Designing a nanobody against an MDMPI C-terminal domain-containing protein

The target is an MDMPI C-terminal domain-containing protein from Thermomonosporaceae, possibly just one domain of it: MDDGRTPELRLAALAAHLSARRLDVGLDSRGLRVRKAQAKGHVEDTISCRVRPEDGGRLWYFTSGGEPIAPADRVTDAAVFVLGHLAGEGR

The binder begins as this nanobody: QVQLVESGGGSVQAGGSLRLSCAASGSTSNIIAIGWFRQAPGKEREGVAALFVLDRSTYYANSVKGRFTVSLDNAKNTVYLQMNSLKPEDTALYYCAAITLDRLRRTGTLGYGYWGQGTQVTVSA

This is the structural model for those sequences.
Amino acid sequence: MDDGRTPELRLAALAAHLSARRLDVGLDSRGLRVRKAQAKGHVEDTISCRVRPEDGGRLWYFTSGGEPIAPADRVTDAAVFVLGHLAGEGR
Amino acid sequence: QVQLVESGGGSVQAGGSLRLSCAASGSTSNIIAIGWFRQAPGKEREGVAALFVLDRSTYYANSVKGRFTVSLDNAKNTVYLQMNSLKPEDTALYYCAAITLDRLRRTGTLGYGYWGQGTQVTVSA
């Protein structure tokens, strides 16, 4: 039986890293919502954490579009990716 | 359910070092992260460093990277902030704060819900 707390804890860990980097974060039923304000509105995405079959079933973070971000045990890499992703969002 | 007490603040000349302590008590097994924050007069509070308990990773603001180190003493439930090569710009009231799993489960909100009283750090030129 999978322990559901592992994906939740991994999203909480990523949220803590992003919040420490002054991003607006929230956790809801869809995942980890990350938002960055801009001059003409805002950029946001919702990050999920789930098993990636292609990588031996390890947990990964994903963008809302399904793009793999990083293994969930590489939380700092994930935070850097999300920052770069939001900077380029809308392309 | 978690109490945090900072200590180790004081006055030091530029280039000096200080070590701050954040002693945690209560339901410490529920702590997800311990963050260090600072606020100088007339400025917004800013995150300085964090220790993330689950993966044991750390975070440092760019302004302190290479000079500050966060560490954990599990036996004492204490997180330390070692501050080296201090600058007058580091002068601030320093706080530790905790993110906990029980508050996340209860509120659905991730955030630093428990805060210490703060300890003053003053760096003179």

The site centres on a target helix running through E8 to A20. Its alanines A12, A13, A15 and A16 offer a low, nonpolar surface, bordered by L9 and the polar E8, R10, H17 and S19. The target's V25 to L27 strand and helical V75 and T76 complete the site.

Residues are numbered sequentially along each chain, without an antibody numbering scheme. All structures and outcomes here are computed predictions, untested by experiment. Each round makes substitutions in the binder's loops (CDR1, CDR2 and CDR3) and is compared with the baseline, the best design so far. The starting nanobody cannot be placed reliably on the target.

1. Problem: What does T109P in CDR3 do? Solution: The modelled interaction gets stronger, and P109 enters the baseline. The binder now has a defined pose, with the proline against target D24. Proline restricts the backbone and may hold the loop in a useful shape, though there is no reliable earlier pose for comparison.

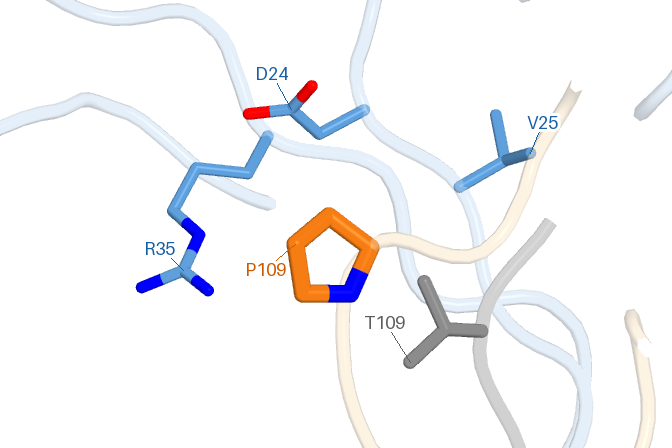
T109P near target D24, V25 and R35, with the old side chain gray, the new one orange and target residues blue. Here and below, any dashes link polar atoms that lie close in one sampled model; the text follows the consensus of the predictions, so the two can differ.

2. Problem: How does the binder fare with D55G, S57A and Y59R in CDR2? Solution: It is expected to be a far weaker binder, and the baseline stays. Binder D55 and S57 both hydrogen-bond to target H17 in the baseline, while Y59 lies against target A20 and R21. Glycine and alanine lack side-chain oxygens for those bonds, and R59 could repel target R21. Any of these may explain why no dependable pose remains.

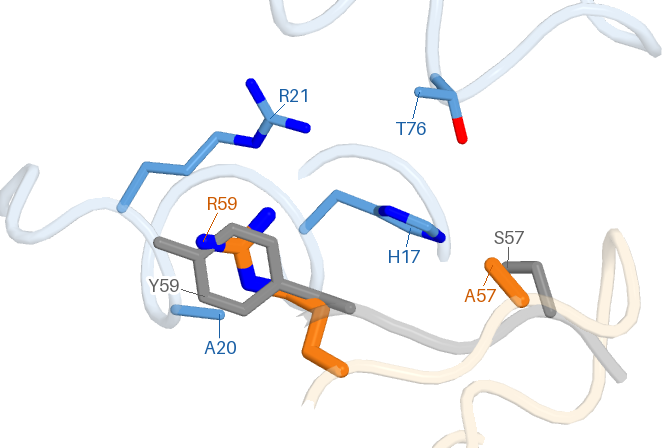
Y59R and S57A with target H17, A20, R21 and T76.

3. Problem: What follows from L54G in CDR2 with L101F and Y112L in CDR3? Solution: The set is predicted to destabilize the complex greatly and is dropped. In the baseline, L54 rests on target L9 and A13, L101 grazes target L9 and A12, and Y112 meets target S19. The variant has no clear placement. Deleting the leucine side chain at 54 plausibly costs nonpolar packing, but the other substitutions may contribute.

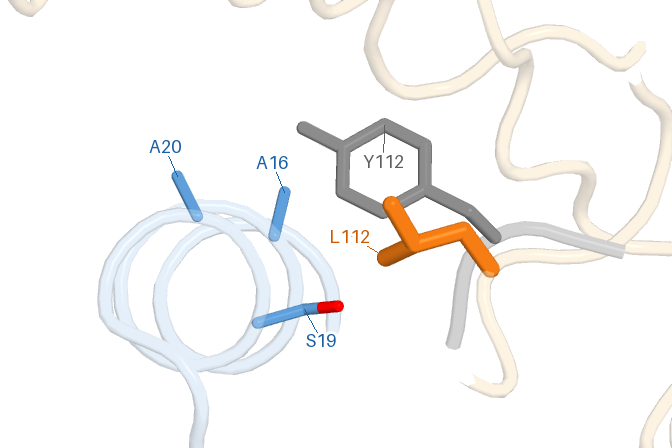
Y112L beside target A16, S19 and A20.

4. Problem: What happens with F52H alone, in CDR2? Solution: The modelled interaction gets much weaker, so F52 stays. Its ring covers target A16, H17 and A20, whereas the histidine variant finds no settled pose. Histidine is also a flat ring but is smaller and more polar, which suggests that this alanine-rich patch needs a broad hydrophobic partner.

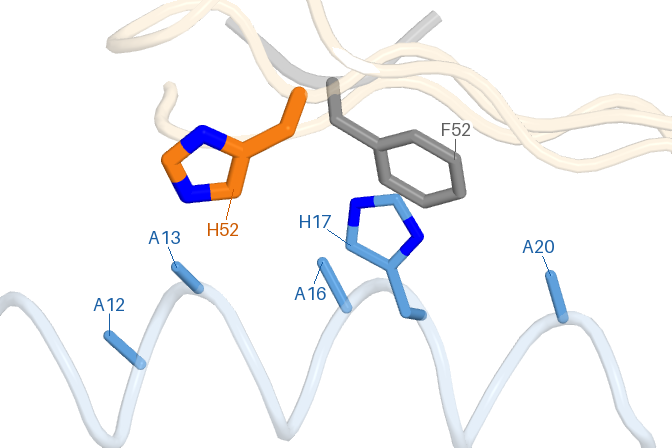
F52H among target A13, A16, H17 and A20.

5. Problem: How do D55G in CDR2 and I99L and G111L in CDR3 compare with the baseline? Solution: The variant is far inferior by the score and is set aside. Baseline D55 bonds to target H17, I99 sits on target A16, and G111 brushes target S19 and V25. With the substitutions, the pose becomes uncertain. Removing the aspartate is again a suspect, although neither leucine can be cleared.

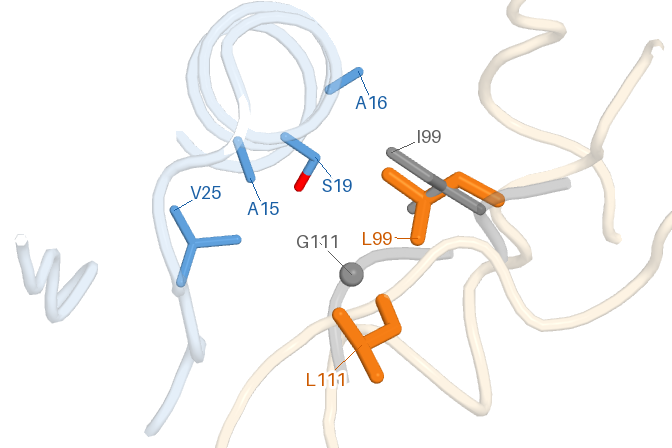
I99L and G111L near target A15, A16, S19 and V25.

6. Problem: What is the effect of L104F, P109L and G111L, all in CDR3? Solution: The modelled interface deteriorates, and the baseline holds. F104 keeps the leucine's packing on target A12, A15 and L27 and adds G26, but loses the backbone hydrogen bond to L27. Neither new leucine holds a contact. As the pose shifts, binder L110 loses its backbone bond to target V25, and binder Y59 and I99 leave target R21 and A16. New packing by binder L54 on target R10 and binder L110 on target A16 apparently cannot offset the looser hold on the strand.

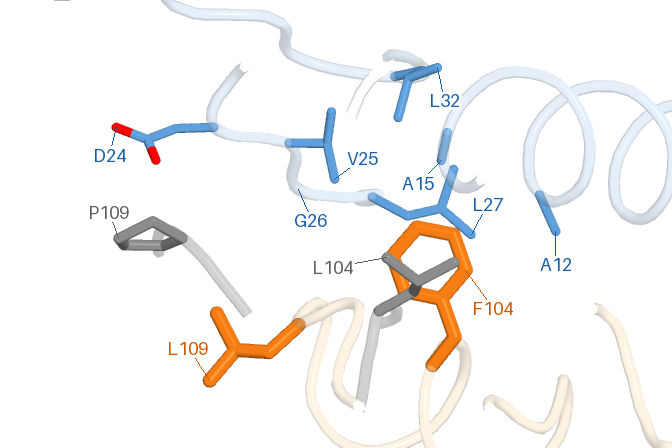
L104F and P109L with target A12, A15 and D24 to L27.

7. Problem: What comes of N30D and A33K in CDR1 with L110V in CDR3? Solution: The modelled interface improves greatly, and all three join the baseline. V110 packs against target S19, in place of the leucine's backbone bond to target V25. Binder D30 has no lasting contact, and K33 skims target A20 where alanine skims A16. The pose moves, bringing binder L101 onto target E8, while binder Y59 leaves target A20 and R21 and binder I99 leaves target A16. The shorter valine may let CDR3 seat better, but the contacts do not clearly explain so large a gain.

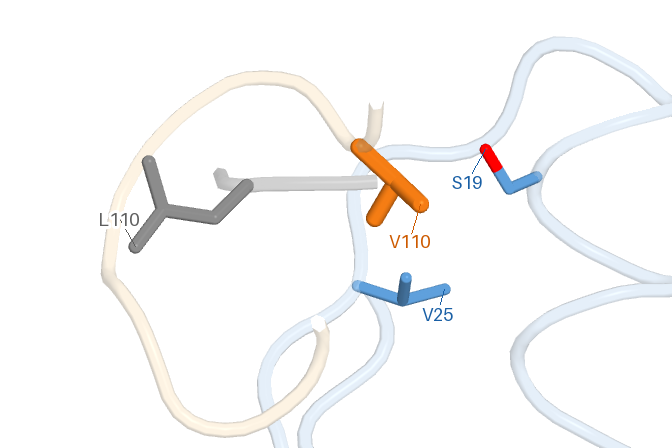
L110V beside target S19 and V25.

8. Problem: What do L54I and D55P in CDR2 and R105Q in CDR3 do together? Solution: They are predicted to destabilize the complex severely and are not kept. Baseline L54 touches target A13, D55 bonds to target H17 and leans on V75, and binder R105 forms a salt bridge with target E8. Proline cannot supply the aspartate's hydrogen bond, and glutamine has no charge. Losing polar anchors at both ends of the site may be why the variant cannot be placed.

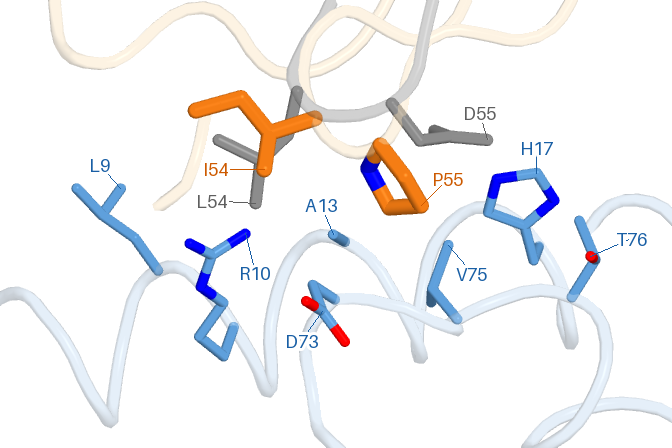
D55P and L54I near target L9, A13, H17 and V75.

9. Problem: What about D55S and S57R in CDR2 with R105N in CDR3? Solution: A much weaker binder is expected, leaving the baseline unchanged. No convincing pose survives. Serine and asparagine are polar but neutral, and probably replace neither D55 at target H17 nor R105 at target E8. Binder S57, now only lightly touching target H17, also becomes a long cation that may fit poorly.

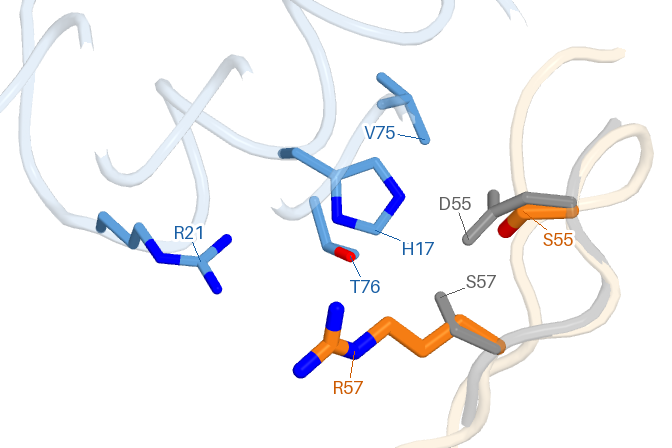
D55S and S57R with target H17, R21, V75 and T76.

10. Problem: How does the complex respond to L54F in CDR2 with L101Y and R105G in CDR3? Solution: The modelled interaction gets far weaker, and the set is discarded. The baseline leucines lie on target A13 and E8, respectively, and larger rings may crowd that helix. Glycine also removes the salt bridge to target E8. Without a trustworthy pose, these possible causes are hard to tell apart.

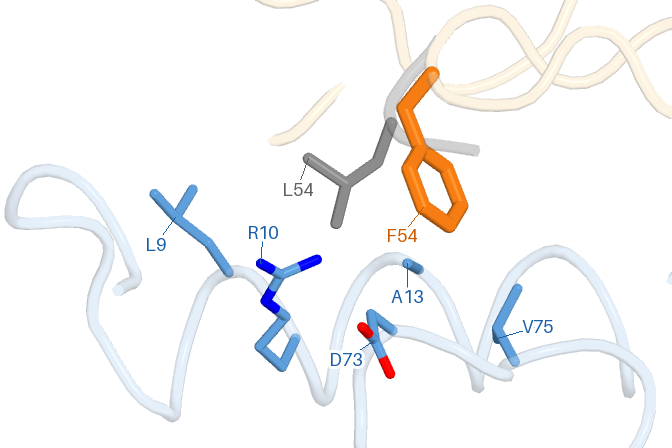
L54F near target L9, R10, A13 and V75.

11. Problem: What results from I32V in CDR1 with R103V and G111K in CDR3? Solution: The variant is superior by the score and becomes the baseline. I32 packs on target A12 alone, whereas V32 reaches L9, A12 and A13, perhaps because the smaller side chain permits a closer approach. Positions 103 and 111 have no persistent contact before or after, though indirect effects are possible. Binder L101 gains target A12, and binder L54 loses target A13. The backbone bond to target L27 passes from binder L104 to G108, while L104 trades packing on target A15 for L27.

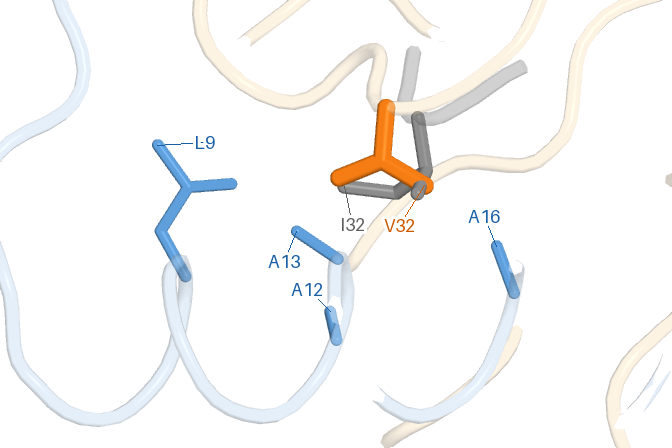
I32V among target L9, A12, A13 and A16.

12. Problem: What do L104N, G108E and V110I in CDR3 bring? Solution: The modelled interface deteriorates sharply, so none is retained. Baseline L104 packs against target A12 and L27, G108 bonds to the backbone of target L27, and V110 nestles among target A15, A16, S19 and V25. All three positions disengage. In the shifted pose, binder V32 and L54 also leave target L9, and binder D55 leaves target V75. Added polarity and bulk probably spoil a close, largely nonpolar fit.

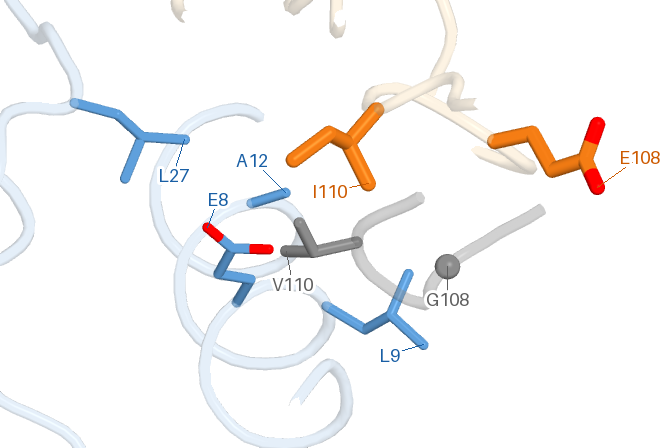
V110I and G108E with target E8, L9, A12 and L27.

13. Problem: What does V32Y in CDR1 do on its own? Solution: It is predicted to destabilize the complex greatly, and valine stays. V32 fits against target L9, A12 and A13, while tyrosine leaves the binder without a reliable pose. Since both isoleucine and valine are accommodated here, the likely difficulty is a large ring in a space suited to a compact aliphatic group.

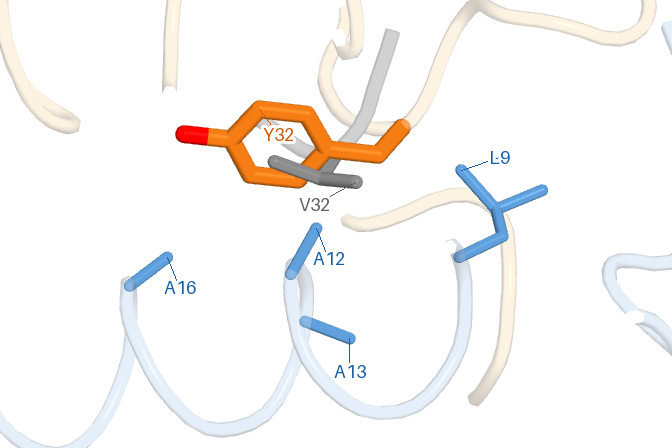
V32Y beside target L9, A12, A13 and A16.

14. Problem: How do S29Y and K33Y in CDR1 fare with L101Y in CDR3? Solution: This design is far inferior by the score, and the baseline stands. Binder S29 only grazes target L9, as K33 does target A16 and A20, but L101 packs against target E8, L9 and A12. The tyrosines may be too bulky for this close approach, although no firm pose emerges to show which matters.

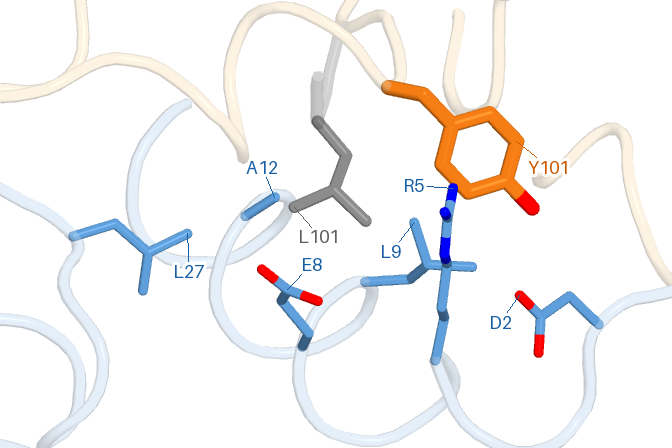
L101Y near target E8, L9, A12 and L27.

15. Problem: What is the outcome of L54G in CDR2 with L101F and V110L in CDR3? Solution: The variant is expected to be a much weaker binder and is not adopted. Its placement is unresolved. Glycine removes the side chain lying on target L9 and R10, phenylalanine enlarges the one on target E8, L9 and A12, and leucine lengthens the one between target helix and strand. Both lost packing and crowding are plausible.

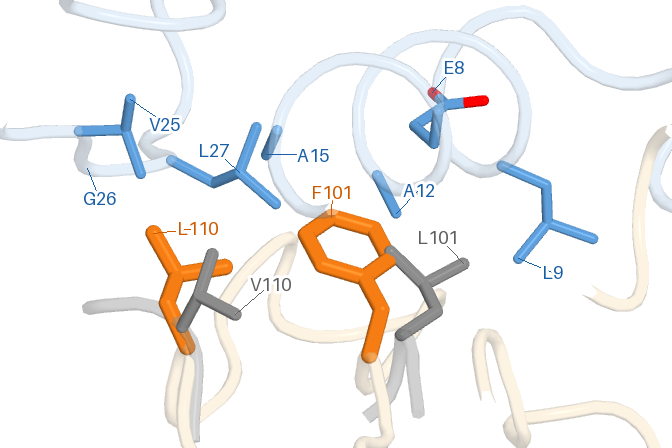
L101F and V110L with target E8, L9, A12, A15 and V25.

16. Problem: What happens with T28E and I34L in CDR1 and L54I in CDR2? Solution: The modelled interaction gets far weaker, and the baseline is retained. Binder position 28 remains out of contact, L34 reaches target M1, and binder N74 gains a backbone bond to that same residue. Position 54 moves from target L9 and R10 to G4, R10 and A13. These contacts do not readily explain the drop, though ones made with a possibly flexible chain end may be worth little.

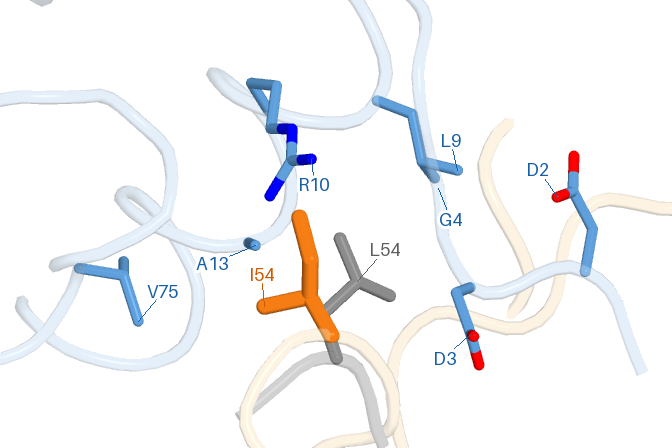
L54I near target G4, L9, R10 and A13.

17. Problem: How do F52L and R56G in CDR2 and K111N in CDR3 affect the design? Solution: The modelled interface deteriorates markedly, and the set is dropped. L52 still meets target A16 and H17, and positions 56 and 111 have no stable contact in either design. Yet the pose shifts: binder V32 loses target L9 and A13, and binder L54 slides from target L9 to A13. Binder R105 and P109 gain target L27 and A15, respectively. The phenyl ring may help set the binder's orientation, though glycine at 56 could also loosen CDR2.

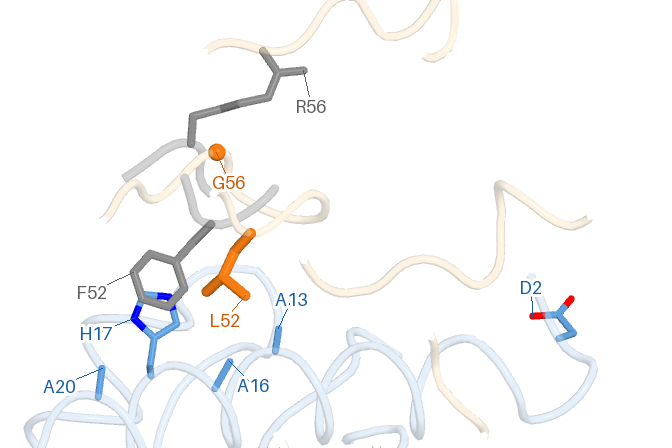
F52L and R56G with target A13, A16, H17 and A20.

18. Problem: What does F52G alone do in CDR2? Solution: A far weaker binder is predicted, so F52 remains. Glycine gives up the packing on target A16 and H17, and the binder repositions. Its V32 leaves target L9, and its L104 and G108 both release target L27. A new salt bridge from binder D30 to target R5 does not compensate, nor do packing and a hydrogen bond from binder K33 to target A16. The ring thus appears to support contacts well beyond its own.

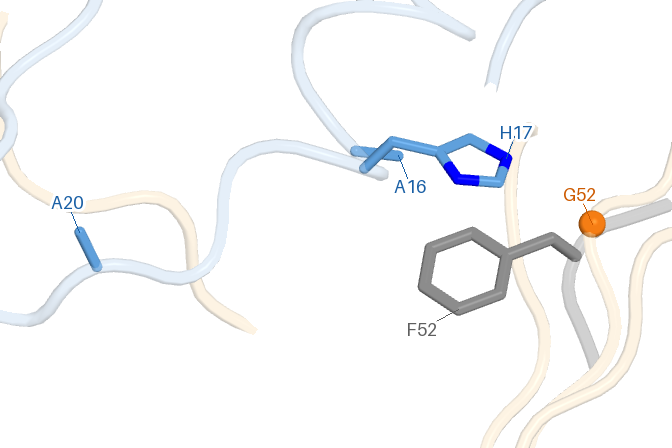
F52G beside target A16, H17 and A20.

The best design is the baseline from round 11, carrying N30D, I32V, A33K, R103V, T109P, L110V and G111K. It has a confidently modelled interface and is expected to be a far stronger binder than the starting nanobody.

Its sequence is: QVQLVESGGGSVQAGGSLRLSCAASGSTSDIVKIGWFRQAPGKEREGVAALFVLDRSTYYANSVKGRFTVSLDNAKNTVYLQMNSLKPEDTALYYCAAITLDVLRRTGPVKYGYWGQGTQVTVSA

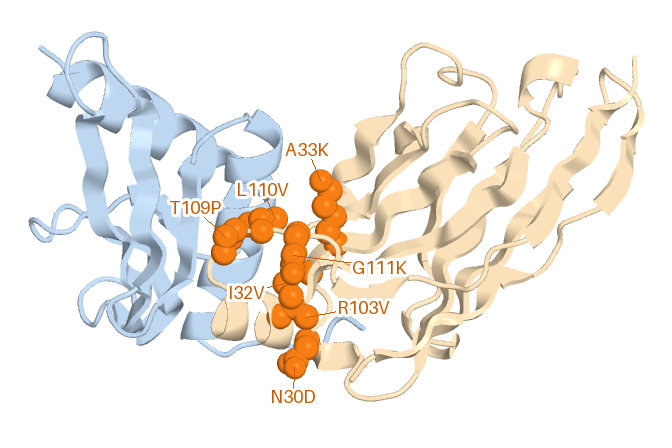
The final complex, with the target pale blue, the binder pale orange and side chains that differ from the start as orange spheres.

For this target, the predictions favor a close hydrophobic fit over the alanine-rich helix. The clearest evidence, from single substitutions, supports phenylalanine at binder position 52 over target A16 and H17, a compact residue such as valine at 32 against target L9, A12 and A13, and proline at 109. Combined substitutions suggest keeping leucines at 54, 101 and 104, valine at 110 between helix and strand, and glycine at 108, whose backbone bonds to target L27. They also point to two polar anchors, binder D55 for target H17 and binder R105 for target E8.

The predictions disfavor a smaller or more polar residue at binder position 52 and tyrosine at 32. Less certainly, they count against aromatic rings at 101, replacing L54, removing either polar anchor, and CDR3 changes that pull the loop away from the target strand.